# Varying a nanobody against a halobacterial acetyltransferase

The target is a GNAT family acetyltransferase from Halobacteria.

Target sequence: MSETPDGVEVRPYEPGDAAAFWELKRGFELGIGEGTGGDDKLTTYEAKLTDDYRERYLSWVERCASDDPGCVVVAEAVSGGGDGDGGVESDGDDGDDDRGDDATLVGYAFALPEEMTFIWDAAVLNELFLDADYRGTGVADELMEAVLDHARSQELPLDRIVLDVDEANDRARAFYDRYGFDHWGELVARDL

Starting nanobody, numbered sequentially like the target: QVQLVETGGGSVQAGDSLTLSCAASERNPGRVGMGWYRQVPGKEREPVAALRFDSGETNYADSVEGRFTISRDNAKNTMYLRMSSLKPEDTAVYYCAALIDLGGVGFELYWGQGTQVTVSS

The two are predicted to dock like this:
Amino acid sequence: MSETPDGVEVRPYEPGDAAAFWELKRGFELGIGEGTGGDDKLTTYEAKLTDDYRERYLSWVERCASDDPGCVVVAEAVSGGGDGDGGVESDGDDGDDDRGDDATLVGYAFALPEEMTFIWDAAVLNELFLDADYRGTGVADELMEAVLDHARSQELPLDRIVLDVDEANDRARAFYDRYGFDHWGELVARDL
Amino acid sequence: QVQLVETGGGSVQAGDSLTLSCAASERNPGRVGMGWYRQVPGKEREPVAALRFDSGETNYADSVEGRFTISRDNAKNTMYLRMSSLKPEDTAVYYCAALIDLGGVGFELYWGQGTQVTVSS
């Protein structure tokens, strides 16, 4: 497991992470729902986030993590590590979690499990998300490196990982460019 | 929400042929690949065949190569698995799966309900 500075640890997803992970997934979905399509697209993405969807999605994530450990990784802000940034624990005790684990999830990466590489003949980075407060801290880099290390271990026929990123999302594209992702292909569409 | 419906399963004798169909409930221009998987009770689900829509490339598990053929009919939004020279070892619940590209917002995985194939010796 790679270490990051400032009290953040990147590690595989664990079953106890479900509630915190869902909040990160909501952030992922709602951040993508805005765009040139206006409020109708955002409303559509919010409608997607039902209790039924939550249950199916988290069950899928937990199955993936069980079948292919490390294909889902989380970034955890741990107490007692770096105490310099005023972590969630130090800003208050609103986290009324009685478990004695004060860790807070601040990001994740979700690669599709090895089973799904059969369709693409490649590893697939499906989702990567980081709390805005951790932008520029190196945490996104550690999440990406964990995903890349895991993909290398999957014995892929083509030693390749793919992702899909919106053409208009310049910041994500710049991040992926730094990791050597190049244009592979595109989807094009027309009205009928 | 895309729904996938498998049809065509059934009971046949070793050496027979059978064709499975997987129909998608809606068109999706971001659909990038589909596949067939199978599961024998008590075992992990395993890949059988896959078809990439962008390239037309196919992939087959070693155990079925040369006997099974995956194909599609874009007009009907349907994928097929033609299974020839069936063996008792091909007995399983067959699932179709679709990995759909949402246009820069990731992929979503959809599974069908499964269809039983039973091959008697």
């Amino acid at each position: 497991m790679s270490e990051t500075p400032d009290g953040v640890e990147v590690r595989p997803y664990e079953p106890g992470d479900a509630a915190a992970f869902w909040e990160l997934k909501r952030g992922f979905e709602l951040g993508i729902g805005e765009g040139t399509g206006g409020d109708d697209k955002l409303t559509t993405y919010e409608a997607k986030l039902t209790d039924d969807y939550r249950e199916r999605y988290l069950s899928w994530v937990e199955r993936c993590a069980s079948d292919d450990p490390g294909c889902v990784v989380v970034a955890e802000a741990v107490s007692g590590g770096g105490d310099g940034d005023g972590g969630v624990e130090s800003d208050g005790d609103d986290g009324d979690d009685d478990r004695g684990d004060d860790a807070t999830l601040v990001g994740y990466a979700f690669a599709l499990p090895e089973e799904m590489t059969f369709i693409w003949d490649a590893a697939v980075l499906n989702e990567l998300f980081l709390d805005a407060d951790y932008r520029g801290t190196g945490v996104a880099d550690e999440l990406m490196e964990a995903v890349l290390d895991h993909a290398r271990s999957q014995e892929l026929p083509l030693d390749r990982i793919v992702l899909d990123v919106d053409e208009a999302n310049d910041r994500a594209r710049a991040f992926y460019d730094r990791y050597g992702f190049d244009h592979w292909g595109e989807l094009v569409a027309r009205d009928l | 929400q895309v729904q996938l419906v498998e049809t065509g399963g059934g009971s046949v004798q070793a050496g027979d042929s059978l064709t499975l169909s997987c129909a998608a409930s809606e068109r999706n221009p971001g659909r990038v690949g589909m596949g067939w998987y199978r599961q024998v009770p008590g075992k992990e689900r395993e890949p059988v065949a896959a078809l990439r829509f962008d390239s037309g490339e196919t992939n087959y598990a070693d155990s079925v190569e040369g006997r099974f053929t995956i194909s599609r009919d874009n007009a009907k939004n349907t994928m097929y698995l033609r299974m020839s020279s069936l063996k008792p070892e091909d007995t399983a619940v067959y699932y179709c799966a679709a990995l759909i590209d949402l246009g820069g917002v990731g992929f979503e995985l959809y599974w069908g309900q499964g269809t039983q194939v039973t091959v008697s010796s």

All structures and binding effects described here come from computer prediction, not laboratory measurement.

## Glycine 35 to asparagine

The binder's Gly35, in CDR1, just grazes the target's Ile119. With asparagine here, predicted affinity falls sharply. No reliable binding arrangement emerges, perhaps because a polar side chain fits poorly beside the greasy isoleucine. The starting nanobody remains the best design so far.

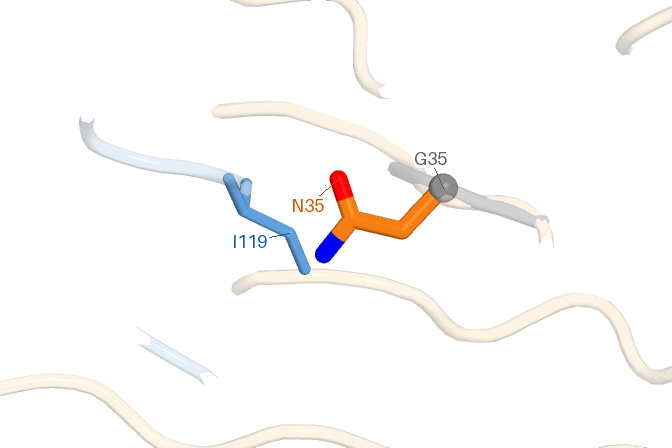
Glycine 35 to asparagine near target Ile119, with old side chains gray, new ones orange and target residues blue. Each close-up shows one of several predicted models, with close polar atoms joined by dashes; the text follows the consensus of the predictions, so the two can differ.

## Phenylalanine 107 to tyrosine

Phe107, in the binder's CDR3, lies against target Trp120, Val124, Asn126 and Asp164, and its backbone hydrogen-bonds to Asn126. When tyrosine is introduced, predicted binding improves, and this variant becomes the best design so far.

The binder shifts. Tyr107 meets target Trp60, Leu112, Met116 and Trp120, with a backbone hydrogen bond to Trp60. Binder Asn59 and Gly104 gain hydrogen bonds to target Asp121 and Tyr53, and binder Asp101 no longer sits near the like-charged target Asp164. The benefit may come from this resettling as much as from the added hydroxyl.

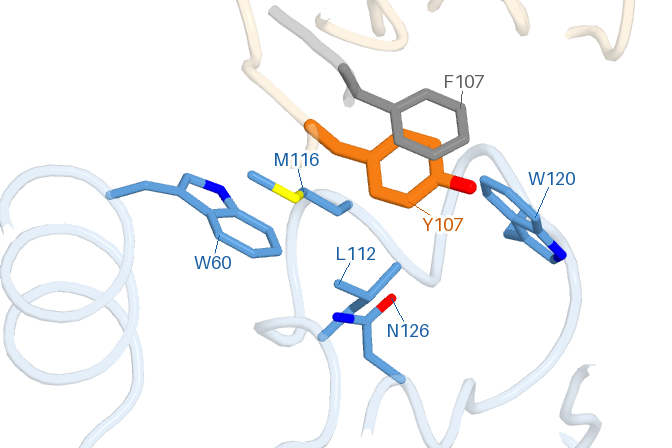
Phenylalanine 107 to tyrosine, with target Trp60, Leu112, Met116, Trp120 and Asn126.

## Arginine 31 to threonine

Consider threonine in place of the binder's Arg31, a CDR1 residue with no lasting target contact. Modelled affinity is raised, and the replacement is kept. Thr31 makes no lasting contact either, so the contacts do not explain the gain.

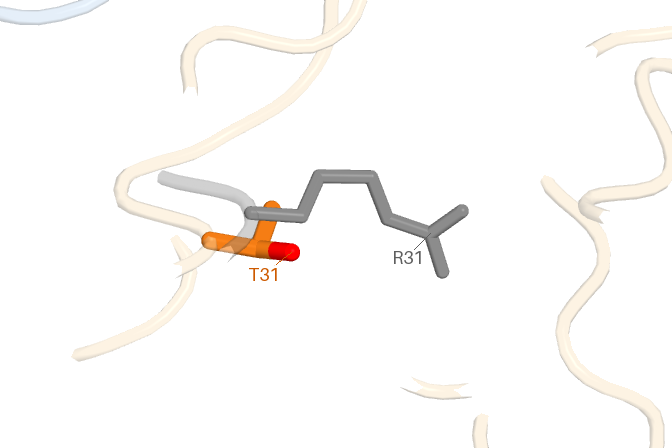
Arginine 31 to threonine, with no target residue near enough to draw.

## Aspartate 101 to asparagine and valine 105 to isoleucine

In CDR3, Asp101 now has no consistent partner, while Val105 rests on target Tyr53 and Arg56. If both replacements are made, the binder is expected to bind much worse, so neither is kept.

Asn101 reaches target Leu187 and Ile105 moves to target Tyr45. The binder shifts, losing its hydrogen bonds to target Tyr53, Trp60 and Trp120. The new contacts apparently fail to compensate, though neither replacement can be blamed individually.

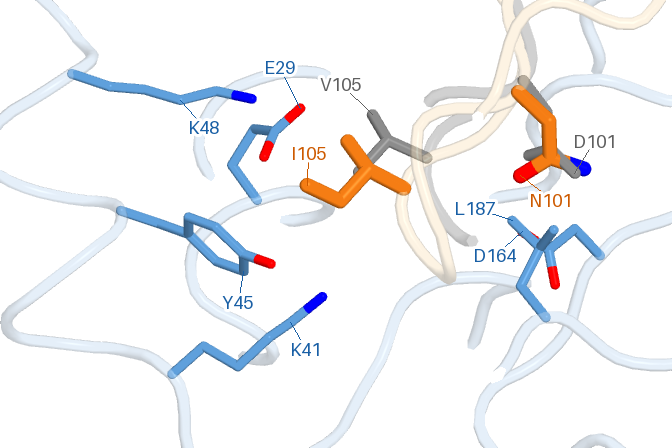
Aspartate 101 to asparagine and valine 105 to isoleucine, with target residues including Tyr45, Lys48, Asp164 and Leu187.

## Tyrosine 107 to serine

The binder's Tyr107 sits against target Trp60, Leu112 and Trp120. In the event of a change to serine, affinity will probably drop steeply, so tyrosine stays.

Ser107 retains the backbone hydrogen bond to Trp60 but none of the packing, and binder Glu108 loses a salt bridge to target Arg63. A hydroxyl without the ring seems unable to fill this hydrophobic space.

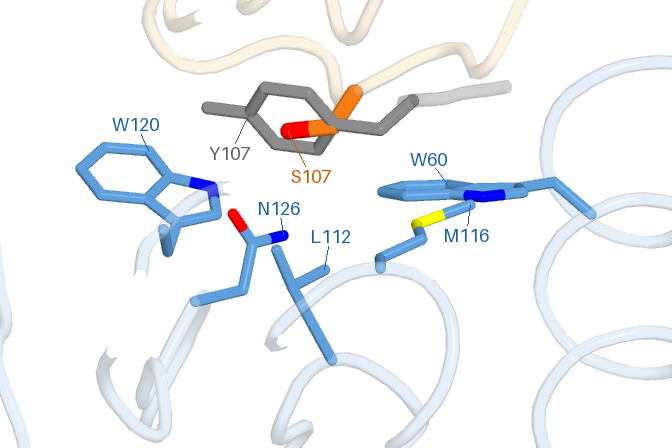
Tyrosine 107 to serine, with target Trp60, Leu112, Met116, Trp120 and Asn126.

## Glycine 106 to alanine

Gly106, in CDR3, only brushes target Trp60. When alanine takes its place, predicted binding weakens, and the variant is set aside.

Ala106 presses against Trp60, but the backbone of binder Gly104 loses its hydrogen bond to target Tyr53. The loop may need glycine's flexibility more than an extra methyl group.

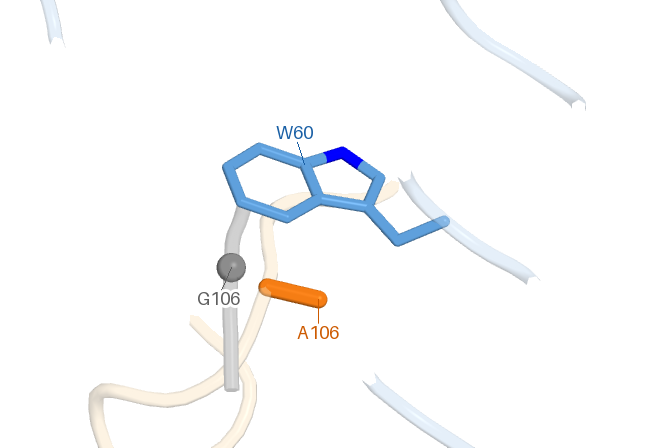
Glycine 106 to alanine beside target Trp60.

## Threonine 31 to isoleucine and valine 105 to alanine

Consider this pair, in which binder Thr31 has no regular partner and Val105 touches target Tyr53 and Arg56. Relative to the best design so far, computed affinity is greatly lowered, and both replacements are dropped.

Ile31 still finds no partner, while Ala105 lies against target Ile32. Hydrogen bonds to target Tyr53 and Trp120 vanish, as does the packing of binder Tyr107 on target Trp60. A smaller residue 105 may unsettle CDR3, but Ile31 could also contribute.

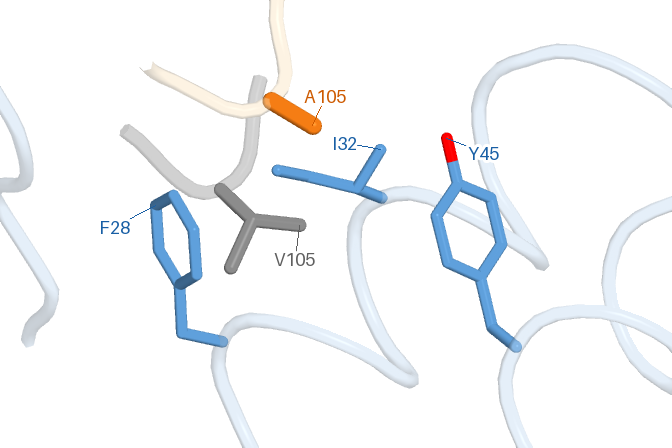
Valine 105 to alanine, with target Phe28, Ile32 and Tyr45.

## Tyrosine 107 to aspartate

The binder's Tyr107 still contacts target Trp60, Leu112 and Trp120. If it becomes aspartate, the binder is predicted to bind far worse, and tyrosine is retained.

The model finds no convincing complex. Aspartate lacks the ring, as serine does, and would also bring a charge among hydrophobic side chains, which is probably costly.

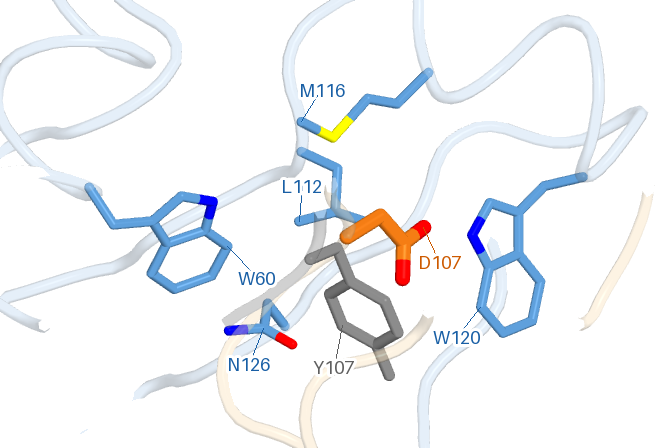
Tyrosine 107 to aspartate, with target Trp60, Leu112, Met116, Trp120 and Asn126.

## Leucine 99 to valine and leucine 109 to glycine

In CDR3, Leu99 touches target Met116, Ile119 and Trp120, and Leu109 touches target Glu115 and Met116. With both replacements, affinity will probably increase, making this the best design so far.

Val99 keeps the Trp120 contact, and the Gly109 backbone hydrogen-bonds to target Arg63. The binder repositions: Val105 leaves target Tyr53 for Phe28 and forms backbone hydrogen bonds to target Lys25 and Glu29, although bonds to Tyr53 and Trp120 are lost. Less bulk may let CDR3 settle against these helical residues, but the credit belongs to the pair.

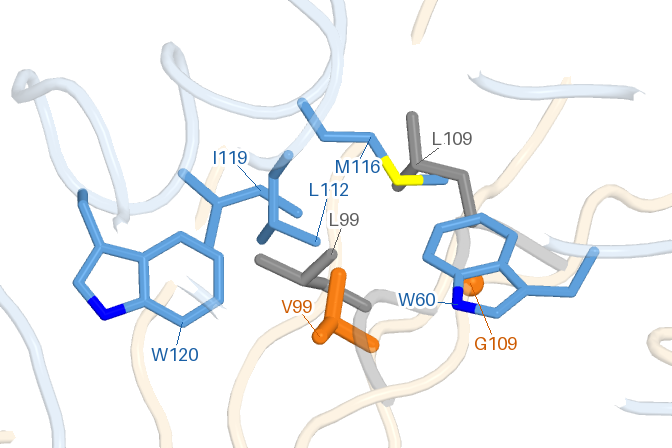
Leucine 99 to valine and leucine 109 to glycine, with target Trp60, Leu112, Met116, Ile119 and Trp120.

## Tyrosine 107 to aspartate and glycine 109 to leucine

Binder Tyr107 now rests on target Trp120, bonding to Asp164 through its side chain and to Trp60 and Asn126 through its backbone. Binder Gly109 bonds to target Arg63. When both replacements are introduced, modelled binding is severely weakened, so neither is adopted.

No dependable arrangement is found. Asp107 was already damaging alone and might now repel target Asp164, so this says little about Leu109.

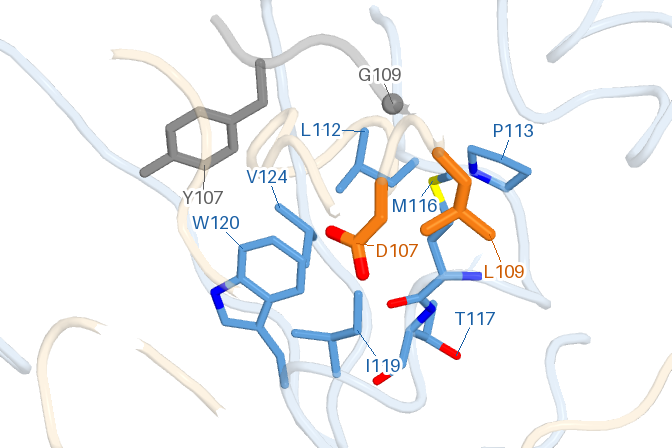
Tyrosine 107 to aspartate and glycine 109 to leucine, with target residues including Leu112, Met116, Trp120 and Val124.

## Glycine 33 to proline

Consider proline for Gly33, a CDR1 residue in faint contact with target Ile119. Predicted affinity is much lower, and glycine stays.

Pro33 meets target Trp120, but binder Val32 loses that contact. Binder Arg52 approaches the like-charged target Arg160, and binder Gly109 loses its bond to target Arg63. Any added side chain here may crowd the neighbouring residues out of place.

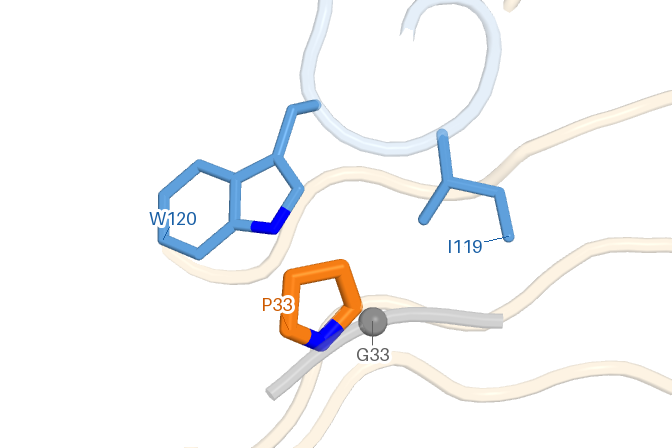
Glycine 33 to proline, with target Ile119 and Trp120.

## Valine 99 to tyrosine

The binder's Val99 leans on target Trp120. If tyrosine is substituted, the binder is expected to bind far worse, so valine remains.

The prediction yields no trustworthy complex. A space that accepts leucine or valine is probably too tight for the large ring.

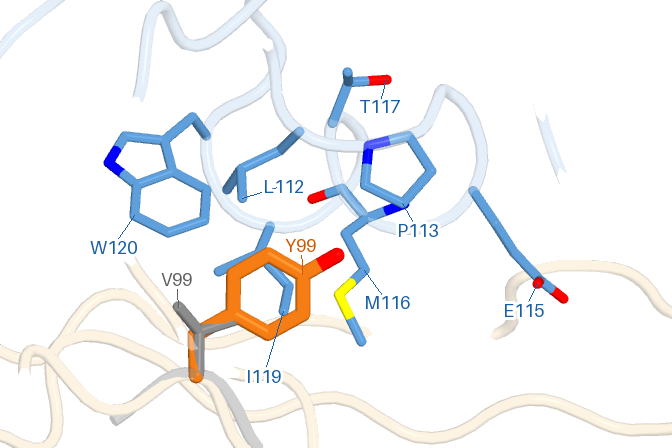
Valine 99 to tyrosine, with target residues including Met116, Ile119 and Trp120.

## Alanine 97 to lysine

Ala97, at the base of CDR3, has no persistent target contact. In the event of a change to lysine, affinity will probably decrease greatly, and the variant is discarded.

Lys97 only skims target Glu115 and Met116. The binder moves, breaking the salt bridge from its Arg45 to target Glu115 and the bond from its Val105 to target Lys25. The long, charged side chain seems to disturb the existing pairing without supplying its own.

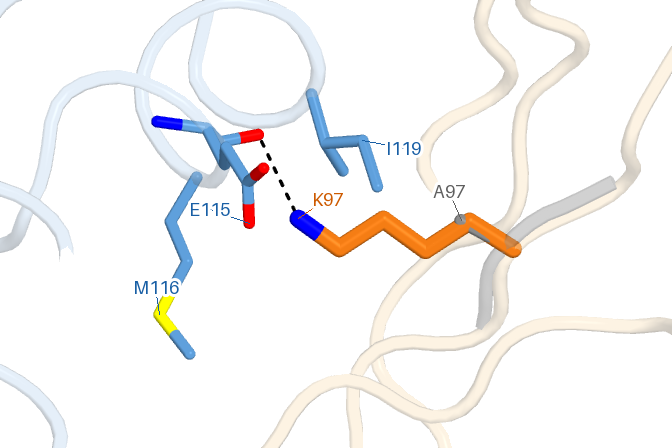
Alanine 97 to lysine, with target Glu115, Met116 and Ile119.

## Glycine 33 to isoleucine and leucine 102 to asparagine

Binder Gly33 lightly touches target Ile119, and Leu102, in CDR3, lightly touches target Arg56. When both are replaced, computed binding weakens markedly, and neither change is kept.

Ile33 contacts target Ile119 and Trp120, displacing binder Val32 from Trp120 and binder Arg52 from both. The Asn102 backbone bonds to target Lys48. The resemblance to Pro33 suggests crowding at position 33, although Asn102 may share the blame.

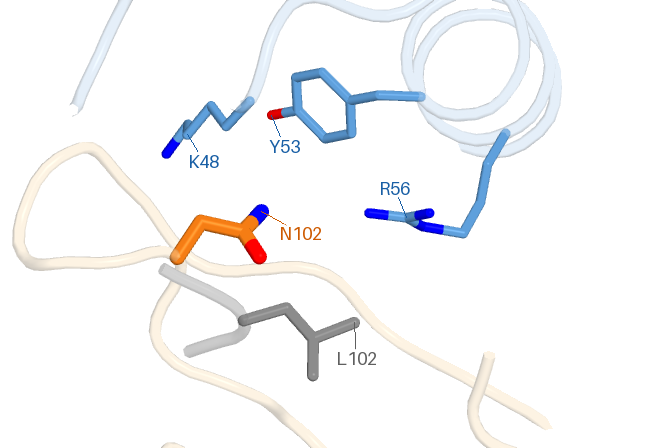
Leucine 102 to asparagine, with target Lys48, Tyr53 and Arg56.

## Glutamate 108 to valine

Consider valine for Glu108, a CDR3 residue that forms a salt bridge with target Arg56 and lies along target Trp60. Predicted affinity is sharply lowered, so glutamate stays.

No credible binding arrangement remains. Short and uncharged, valine cannot pair with the arginine, which likely removes an important anchor.

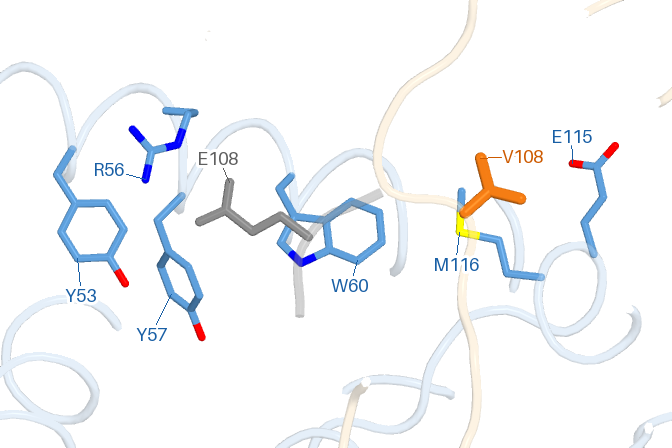
Glutamate 108 to valine, with target residues including Tyr53, Arg56 and Trp60.

## Alanine 50 to valine

Ala50, in CDR2, nestles against target Phe118 and Ile119. If it becomes valine, the binder is predicted to bind much worse, and alanine is retained.

The model cannot place the binder with confidence. Valine suits hydrophobic neighbours chemically, so its branched bulk is the likely problem.

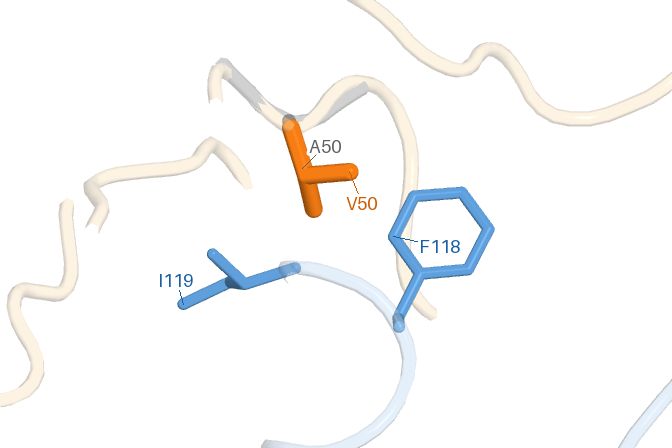
Alanine 50 to valine, with target Phe118 and Ile119.

## What this target wants

The best design overall carries arginine 31 to threonine, leucine 99 to valine, phenylalanine 107 to tyrosine and leucine 109 to glycine. It is predicted to bind far better than the starting nanobody, with a confidently modelled interface.

Final sequence: QVQLVETGGGSVQAGDSLTLSCAASERNPGTVGMGWYRQVPGKEREPVAALRFDSGETNYADSVEGRFTISRDNAKNTMYLRMSSLKPEDTAVYYCAAVIDLGGVGYEGYWGQGTQVTVSS

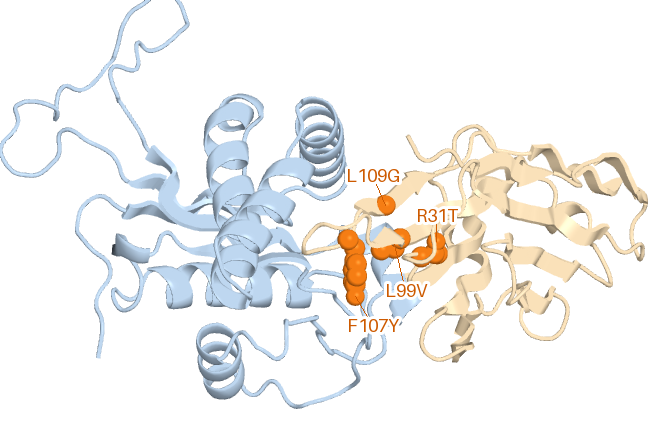
The final complex, with the target pale blue, the binder pale orange and side chains that differ from the start as orange spheres.

The predictions favor a close fit around target Phe118, Ile119 and Trp120, supplied by binder Val32, Pro47, Ala50, Arg52, Asn59 and Val99. Nearby, they favor glycine at binder positions 33 and 35. Binder Tyr37, Arg45 and Trp111 hold target Glu115 through a hydrogen bond, a salt bridge and packing.

In CDR3, the models favor an aromatic residue at 107, preferably tyrosine, which reaches target Trp120 and Asp164, and glutamate at 108 facing target Arg56. Val105 fits against target Phe28, Glu29 and Ile32, while Gly106 and Gly109, the latter tested with Val99, may give the loop room to form its backbone bonds. Threonine is preferred to arginine at 31, for reasons the contacts leave open.

The predictions argue against added bulk at binder positions 33, 35, 50, 97, 99 and 106, against losing the ring at 107, and against valine in place of the charge at 108. Extra contacts tend not to help when they displace existing ones.